Client: What chemical problem does this site pose?

Consultant: The target, an iron-only hydrogenase system regulator from Bacillota (possibly just one domain), offers a helix rich in glutamate beside a strand bearing arginines. A binder must accommodate both charges while covering the small residues between them. All structures and binding effects here are computed, not measured.

Client: The target sequence is: MAQGIFVVGILVDDRANHGPEVQSVLTRFGSTILSRNGIPDPTRSRGIITVTMQSEREDSEKLAAELQGIEGVRARVIHLGDALN

The starting nanobody is: QVQLQESGGGLVQAGGSLRLSCAASGSLALYDIVGWYRQAPGKQREFVAISTDSGTIYAGSVKGRFTISRDNAKNTVYLQMNSLEPEDTAVYYCNVQREVDDYWGQGTQVTVSA

Computed backbone of the complex, before any changes:
């Protein structure tokens, strides 16, 4: 499967309780992550995280699926384009 | 809004098989991601299998043993579970996703005895 560039957007409700699990998942995919950025939403105790990945499409979808399983977490994947080898 | 109802769970001996079904109250064809998740007592809910427009993806612990499928004519998602192990014991949840919306079933218990 050819590699691509993906953006994964992540919302984390109840960040104090669910944030550590989200970070654990992201760490396991760290070799495919080019950058990550987080913005807190203190009025709702929520986190907004964006990661950019260079990976096969299946890896980006697997990351999103693993995150989606965590209570209070929603994740969506956008395919931006193909990566050049 | 869609409602999801899982069925087919139960007690099975290790090495056995079960087929879970998830009946949707509306058109399943509207959802481009369908999946199964599971939650063992005291653990976070974890991904088991998803079907997307690019194919199927499985958790490593179930790959080769479980198969997700869907039948849009029957508005049903299936999970065929073979070679079951005690570690597969959990409540299994059906999930469907469309754009920003996602919907979950109420779950069905699967218990695998040694």
């Amino acid at each position: 499967m050819a590699q691509g560039i993906f953006v994964v957007g992540i919302l984390v409700d109840d960040r104090a309780n669910h944030g550590p699990e989200v970070q654990s998942v992201l760490t396991r995919f760290g070799s495919t992550i080019l950058s990550r950025n987080g913005i807190p939403d203190p009025t709702r105790s929520r986190g907004i995280i964006t990661v950019t990945m260079q990976s096969e499409r299946e890896d980006s979808e697997k990351l999103a699926a693993e995150l989606q399983g965590i209570e209070g977490v929603r994740a969506r994947v956008i395919h931006l384009g193909d990566a050049l080898n | 809004q869609v409602q999801l109802q899982e069925s087919g769970g139960g007690l099975v001996q290790a090495g056995g098989s079960l087929r879970l079904s998830c009946a949707a109250s509306g058109s399943l064809a509207l959802y481009d991601i369908v999946g199964w998740y599971r939650q063992a007592p005291g653990k976070q809910r974890e991904f088991v299998a998803i079907s997307t427009d690019s194919g199927t993806i499985y958790a490593g612990s179930v790959k080769g043993r479980f198969t997700i499928s869907r039948d849009n004519a029957k508005n049903t998602v299936y999970l065929q579970m073979n070679s079951l192990e005690p570690e597969d014991t959990a409540v299994y949840y059906c999930n469907v996703q469309r754009e920003v919306d996602d919907y979950w079933g109420q779950g069905t218990q699967v218990t695998v005895s040694a």

How do they meet?

Consultant: Numbering runs sequentially along each chain, without an antibody scheme. The nanobody's CDR2 loop lies against target Arg57, Glu58, Glu61 and Lys62. Its framework residues Tyr37 and Phe47 cover the helix as far as target Gly69, and CDR3 reaches target Gln68 and Arg76. Every mutation is in the nanobody, and each step is compared with the baseline, the best design so far.

Client: What does Thr52Ile/Ser54Tyr/Thr56Ile/Val100Ala do to binding?

Consultant: It weakens predicted binding, so the starting design stays. In CDR2, Thr52 and Ser54 both hydrogen-bond to target Glu61, while Thr56 and CDR3's Val100 contribute little contact. The variant has no reliable pose, but isoleucine cannot hydrogen-bond through its side chain, which may leave that carboxylate short of partners.

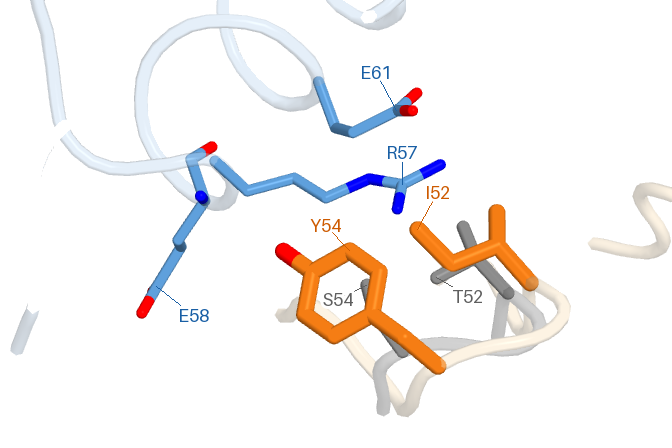
Ser54Tyr and Thr52Ile beside target Arg57, Glu58 and Glu61, with old side chains gray, new ones orange and target residues blue. Here and below, any dashes link polar atoms that lie close in one sampled model; the text goes by what most predictions agree on, which may be fewer bonds.

Client: What is the net effect of Ser54Tyr/Ile57Val?

Consultant: A predicted gain, making this the baseline. Tyr54 gives up serine's hydrogen bond to target Glu61 but still lies against Arg57, plausibly suiting its flat, charged group. The smaller Val57 still covers target Glu58, Glu61 and Lys62. Elsewhere, binder Asp32 and Lys63 gain salt bridges to target Arg76 and Glu58 respectively, and binder Asp53 no longer crowds the like-charged Glu61. Neither mutation can take sole credit.

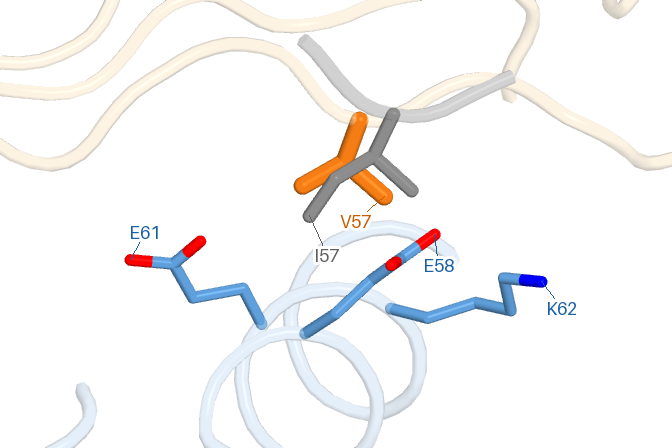
Ile57Val beside target Glu58, Glu61 and Lys62.

Client: Does Tyr54Lys/Val57Gln improve complementarity?

Consultant: No, predicted binding worsens sharply, and no dependable pose emerges. Lysine would put a positive charge beside target Arg57, where the ring rested. Glutamine would put a polar group where valine packs against the helix. Either could hurt.

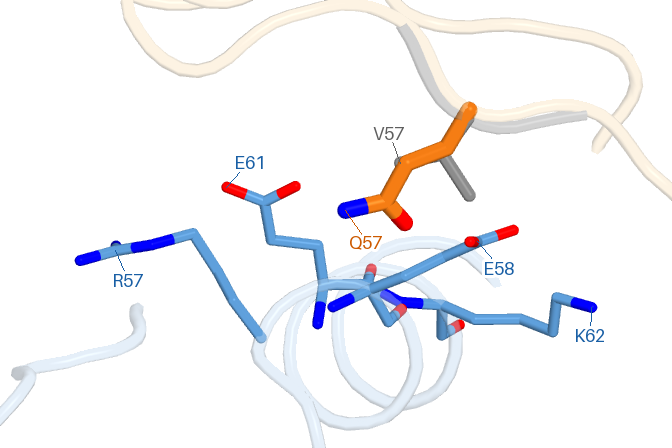
Val57Gln, laid onto the earlier design's pose, with target Arg57, Glu58, Glu61 and Lys62.

Client: I'm tempted to drop Tyr54Ser/Gln97Glu/Glu99Asp/Asp102Ser. Would I miss a better binder?

Consultant: No, drop it; expected binding falls steeply. Besides removing the ring from target Arg57, it alters CDR3, where Gln97 and Asp102 meet target Gln68 and Glu99 makes a backbone hydrogen bond with Arg76. Without a trustworthy pose, the cause stays open.

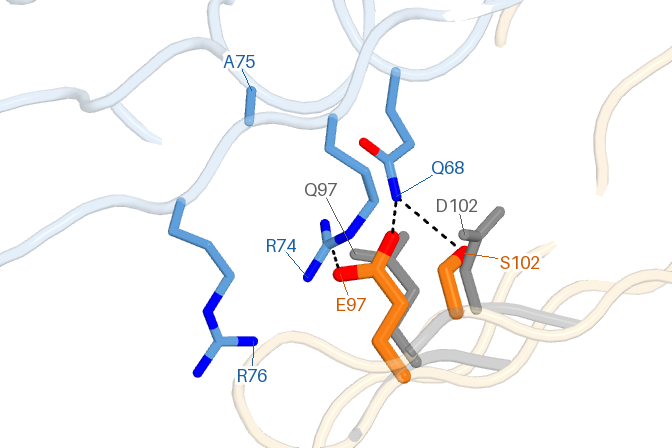
Gln97Glu and Asp102Ser near target Gln68, Arg74, Ala75 and Arg76.

Client: What does Tyr54Phe/Gln97Asp do?

Consultant: It greatly weakens predicted binding, leaving no clear pose. Phenylalanine keeps the ring that meets target Arg57 but lacks the hydroxyl. Aspartate is shorter than the glutamine packed against target Gln68, and charged. I suspect that charge is unwelcome, though the hydroxyl could matter too.

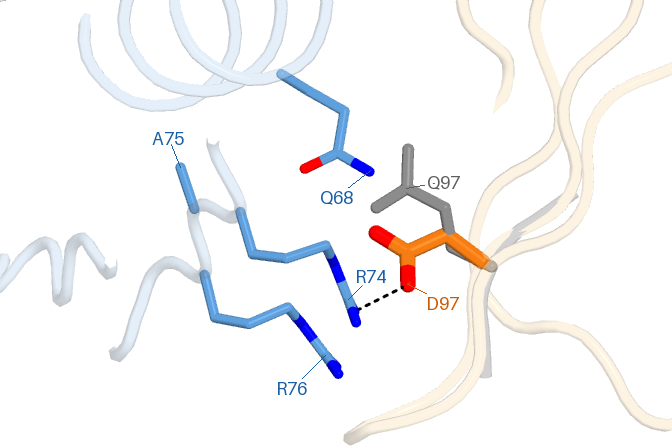
Gln97Asp near target Gln68, Arg74, Ala75 and Arg76.

Client: What is the net effect of Thr56Glu/Arg98Gly/Asp102Phe?

Consultant: A gain in modelled binding, and all these mutations carry forward. Arg98 only grazed target Arg76, whereas Gly98 makes backbone hydrogen bonds with Arg74 and Arg76. Binder Glu99 shifts its backbone bond from Arg76 to Arg74. Phe102 trades aspartate's hydrogen bond to target Gln68 for packing on Arg74, and position 56 still makes no lasting contact. Removing a bulky positive side chain may let CDR3 settle against this arginine-bearing strand.

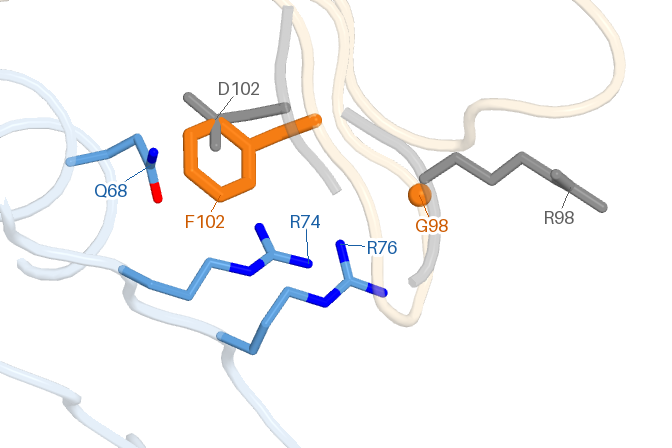
Asp102Phe and Arg98Gly with target Gln68, Arg74 and Arg76.

Client: Does Asp32Gly/Thr52Pro/Tyr54Trp give a better fit?

Consultant: No, predicted binding is far worse. Gly32 in CDR1 loses the salt bridge to target Arg76, and Pro52 loses the hydrogen bond and packing with Glu61. Trp54 touches both target Arg57 and Glu61, but apparently cannot compensate. CDR3 also shifts, losing Gly98's backbone bond to target Arg74 as Glu99 bonds to Arg76.

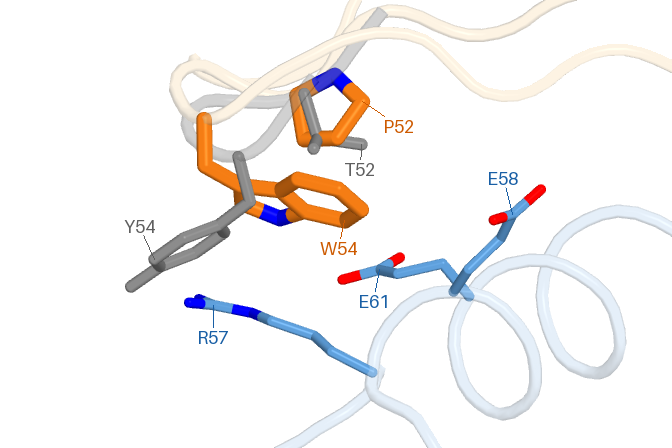
Tyr54Trp and Thr52Pro with target Arg57, Glu58 and Glu61.

Client: Would skipping Tyr54Ser/Phe102Asp cost me a better binder?

Consultant: No, expected binding declines sharply. These reversions remove the rings lying against target Arg57 and Arg74, and the variant cannot be placed confidently. Lost packing is a plausible cause, but this step cannot say which ring matters more.

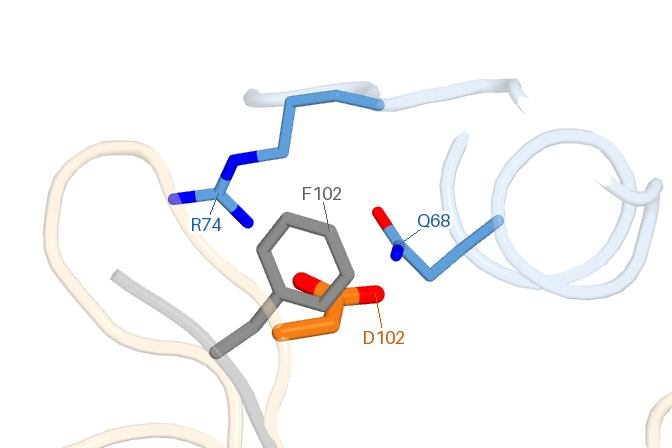
Phe102Asp, laid onto the earlier design's pose, with target Gln68 and Arg74.

Client: What does Ile50Leu/Tyr58Arg/Gly98Leu/Glu99Ala do to binding?

Consultant: It weakens it greatly in the prediction, with no settled pose. Binder Ile50 covers target Ala65, Tyr58 brushes Lys62, and Gly98 and Glu99 bond to the strand through the backbone. Leucine at 98 might obstruct that approach, and arginine at 58 might be repelled by the lysine.

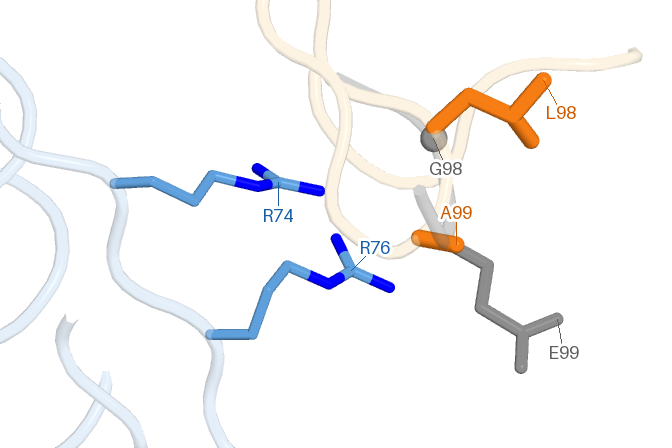
Glu99Ala and Gly98Leu, laid onto the earlier design's pose, with target Arg74 and Arg76.

Client: Where does Ile33Met/Tyr54Arg/Gln97Leu/Phe102Asp leave us overall?

Consultant: With a large predicted loss and no credible pose. Binder Ile33 hardly reaches target Arg76, but the other mutations disturb packing on target Arg57, Gln68 and Arg74. Arginine at 54 would face another arginine, so repulsion may contribute.

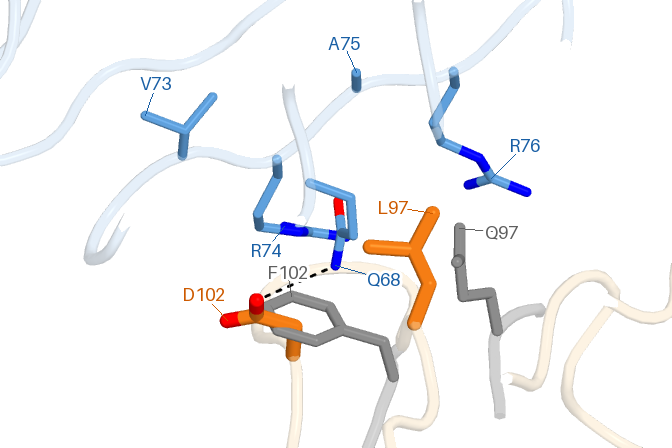
Gln97Leu and Phe102Asp near target Gln68, Val73, Arg74, Ala75 and Arg76.

Client: Does Ile33Pro/Gly98Met/Phe102Ile improve complementarity?

Consultant: No, computed binding is much worse, and the pose is uncertain. Methionine adds bulk where Gly98 bonds to the target strand, and isoleucine replaces the ring on target Arg74. Proline could also distort CDR1 next to the salt-bridging Asp32.

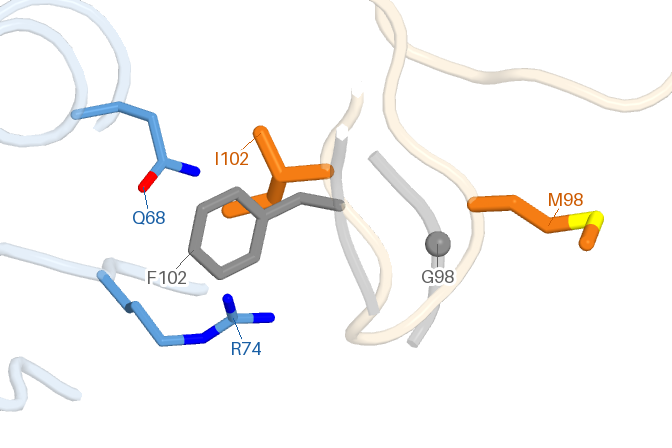
Phe102Ile and Gly98Met with target Gln68 and Arg74.

Client: If I drop Tyr31Phe/Thr52Asn/Asp53Glu/Val100Arg, do I miss a better binder?

Consultant: Yes, keep it; it is predicted to bind better and becomes the baseline. Asn52 retains the hydrogen bond to target Glu61, without threonine's packing. Positions 31 and 53 have no persistent contact before or after, and position 100 still only skims target Arg74. Binder Phe47 loses its contact with target Lys62, and Gly98 its bond to Arg76. The contacts don't explain this gain.

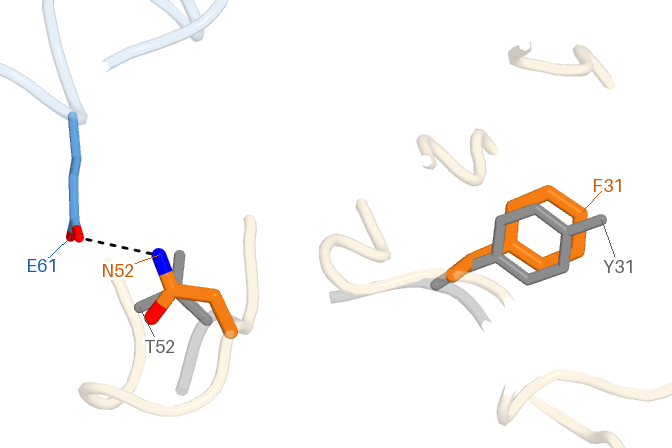
Thr52Asn and Tyr31Phe, shown with target Glu61.

Client: What does Asp101Glu/Phe102Val do?

Consultant: Nothing notable; predicted binding holds steady and the baseline stays. Position 101 remains at the fringe of target Arg74, and Val102 packs on that arginine as phenylalanine did. An aromatic ring seems unnecessary at 102.

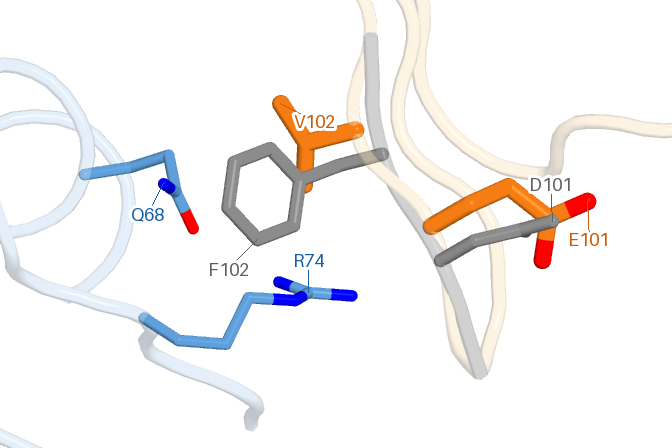
Phe102Val and Asp101Glu with target Gln68 and Arg74.

Client: What is the net effect of Asn52Thr/Glu56Thr/Gly98Asn/Phe102Asp?

Consultant: Essentially none is predicted, so the baseline stands. Thr52 hydrogen-bonds to target Glu61, position 56 stays clear, and Asn98 keeps the backbone bond to Arg74. Asp102 swaps packing on target Arg74 for a hydrogen bond to Gln68, and binder Asp101 gains a backbone bond to Arg74. These may offset the packing lost by binder Tyr37 on target Ala65 and by Gln97 on Gln68. So glycine is not the only option at 98, and Phe102Asp alone may not explain the earlier losses.

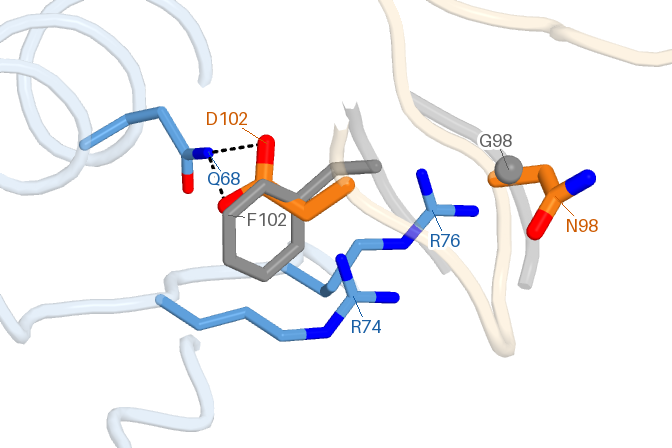
Phe102Asp and Gly98Asn with target Gln68, Arg74 and Arg76.

Client: Does Asp32Leu/Asn95Lys/Glu99Tyr/Phe102Leu improve the match?

Consultant: No, modelled binding falls heavily, with no convincing pose. Leucine cannot preserve Asp32's salt bridge to target Arg76. Lys95 adds charge where asparagine just reached target Gln68, and positions 99 and 102 both meet Arg74. Losing acidic side chains near the target's arginines is one plausible cause.

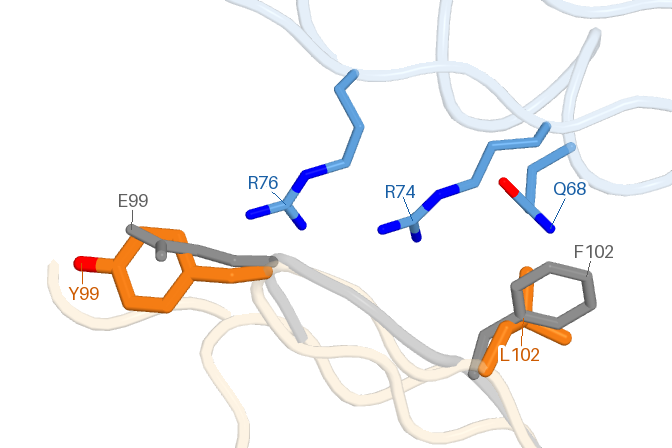
Glu99Tyr and Phe102Leu, laid onto the earlier design's pose, with target Gln68, Arg74 and Arg76.

Client: Would leaving out Tyr54Ser/Val57Ile/Gly98Arg mean missing a better binder?

Consultant: No, leave it out; predicted binding is far weaker. Ser54 makes only glancing contact with target Arg57 and Glu61, and Ile57 packs on Glu58 and Glu61 instead of Glu58 and Lys62. Arg98 loses the backbone bond to target Arg74, while binder Glu99 and Phe102 shift toward Arg76. Both loops appear less well seated.

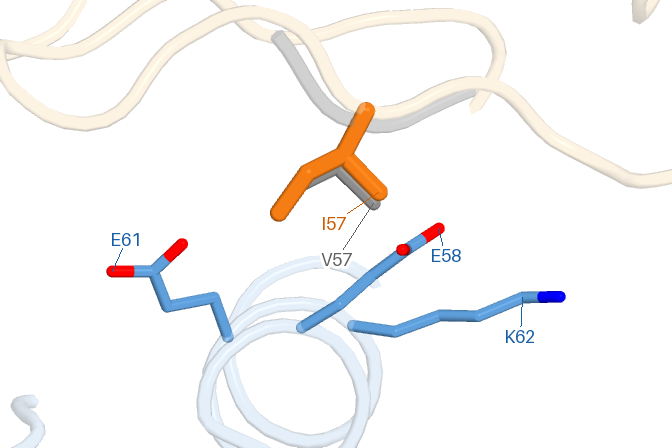
Val57Ile with target Glu58, Glu61 and Lys62.

Client: What does Tyr54Ser/Val57Ile/Tyr58Asn/Gly98Asn do to binding?

Consultant: It weakens predicted binding, so the baseline remains. Ser54 and Ile57 behave as in the previous step, and position 58 still just brushes target Lys62. Asn98 bonds through the backbone to target Arg76 instead of Arg74, and binder Glu99 loses its bond to Arg74. Since Asn98 was tolerated earlier, the CDR2 changes are the likelier cause.

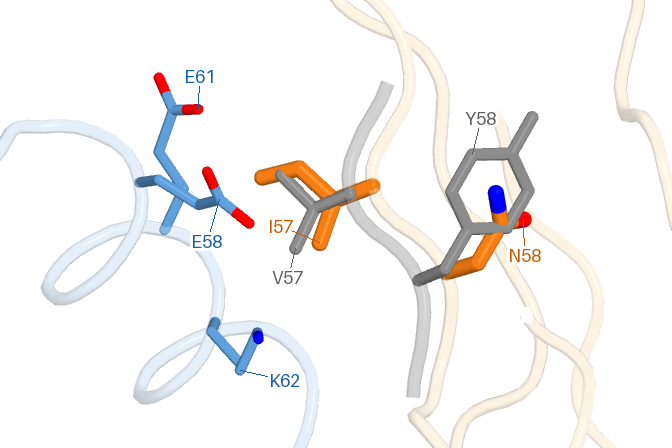
Val57Ile and Tyr58Asn with target Glu58, Glu61 and Lys62.

Client: Which design is best overall?

Consultant: The one carrying Tyr31Phe/Thr52Asn/Asp53Glu/Ser54Tyr/Thr56Glu/Ile57Val/Arg98Gly/Val100Arg/Asp102Phe. It is predicted to bind far better than the start, with moderate confidence in the modelled interface.

Its sequence is: QVQLQESGGGLVQAGGSLRLSCAASGSLALFDIVGWYRQAPGKQREFVAISNEYGEVYAGSVKGRFTISRDNAKNTVYLQMNSLEPEDTAVYYCNVQGERDFYWGQGTQVTVSA

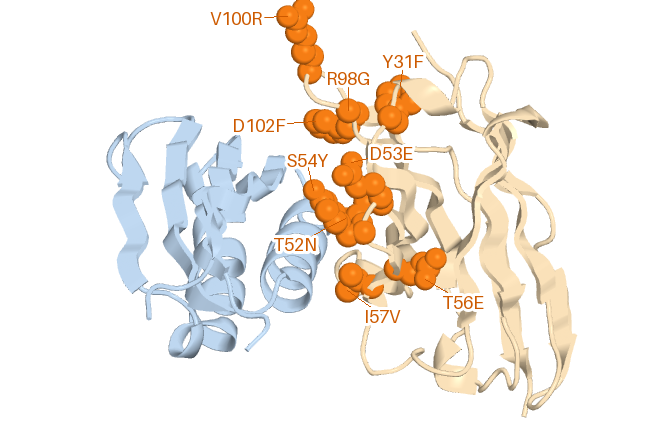
The whole final complex, with the target pale blue, the binder pale orange and side chains that differ from the start as orange spheres.

Client: So what does this target want from a binder?

Consultant: The predictions favor keeping the framework against the helix, with binder Tyr37, Phe47, Ile50 and Trp104 covering the stretch from target Ala65 to Gly69. Binder Arg45 hydrogen-bonds to the backbone of Gly69, and Gln44 to target Glu21.

In CDR2, they favor asparagine or threonine at 52 to hydrogen-bond with target Glu61, tyrosine at 54 against Arg57, and compact valine at 57 over Glu58 and Lys62. In CDR1 and CDR3, they favor aspartate at 32 for target Arg76, glutamine at 97 beside Gln68, and glycine, or possibly asparagine, at 98, so that positions 98 and 99 can make backbone bonds with Arg74. Position 102 is more permissive, accepting phenylalanine, valine or aspartate in suitable company.

Because mutations always came in groups, the warnings are inferences. The predictions argue against replacing Tyr54, especially with a positive residue, and against a nonpolar residue at 52, an acid at 97, a bulky side chain at 98 or loss of the charge at 32.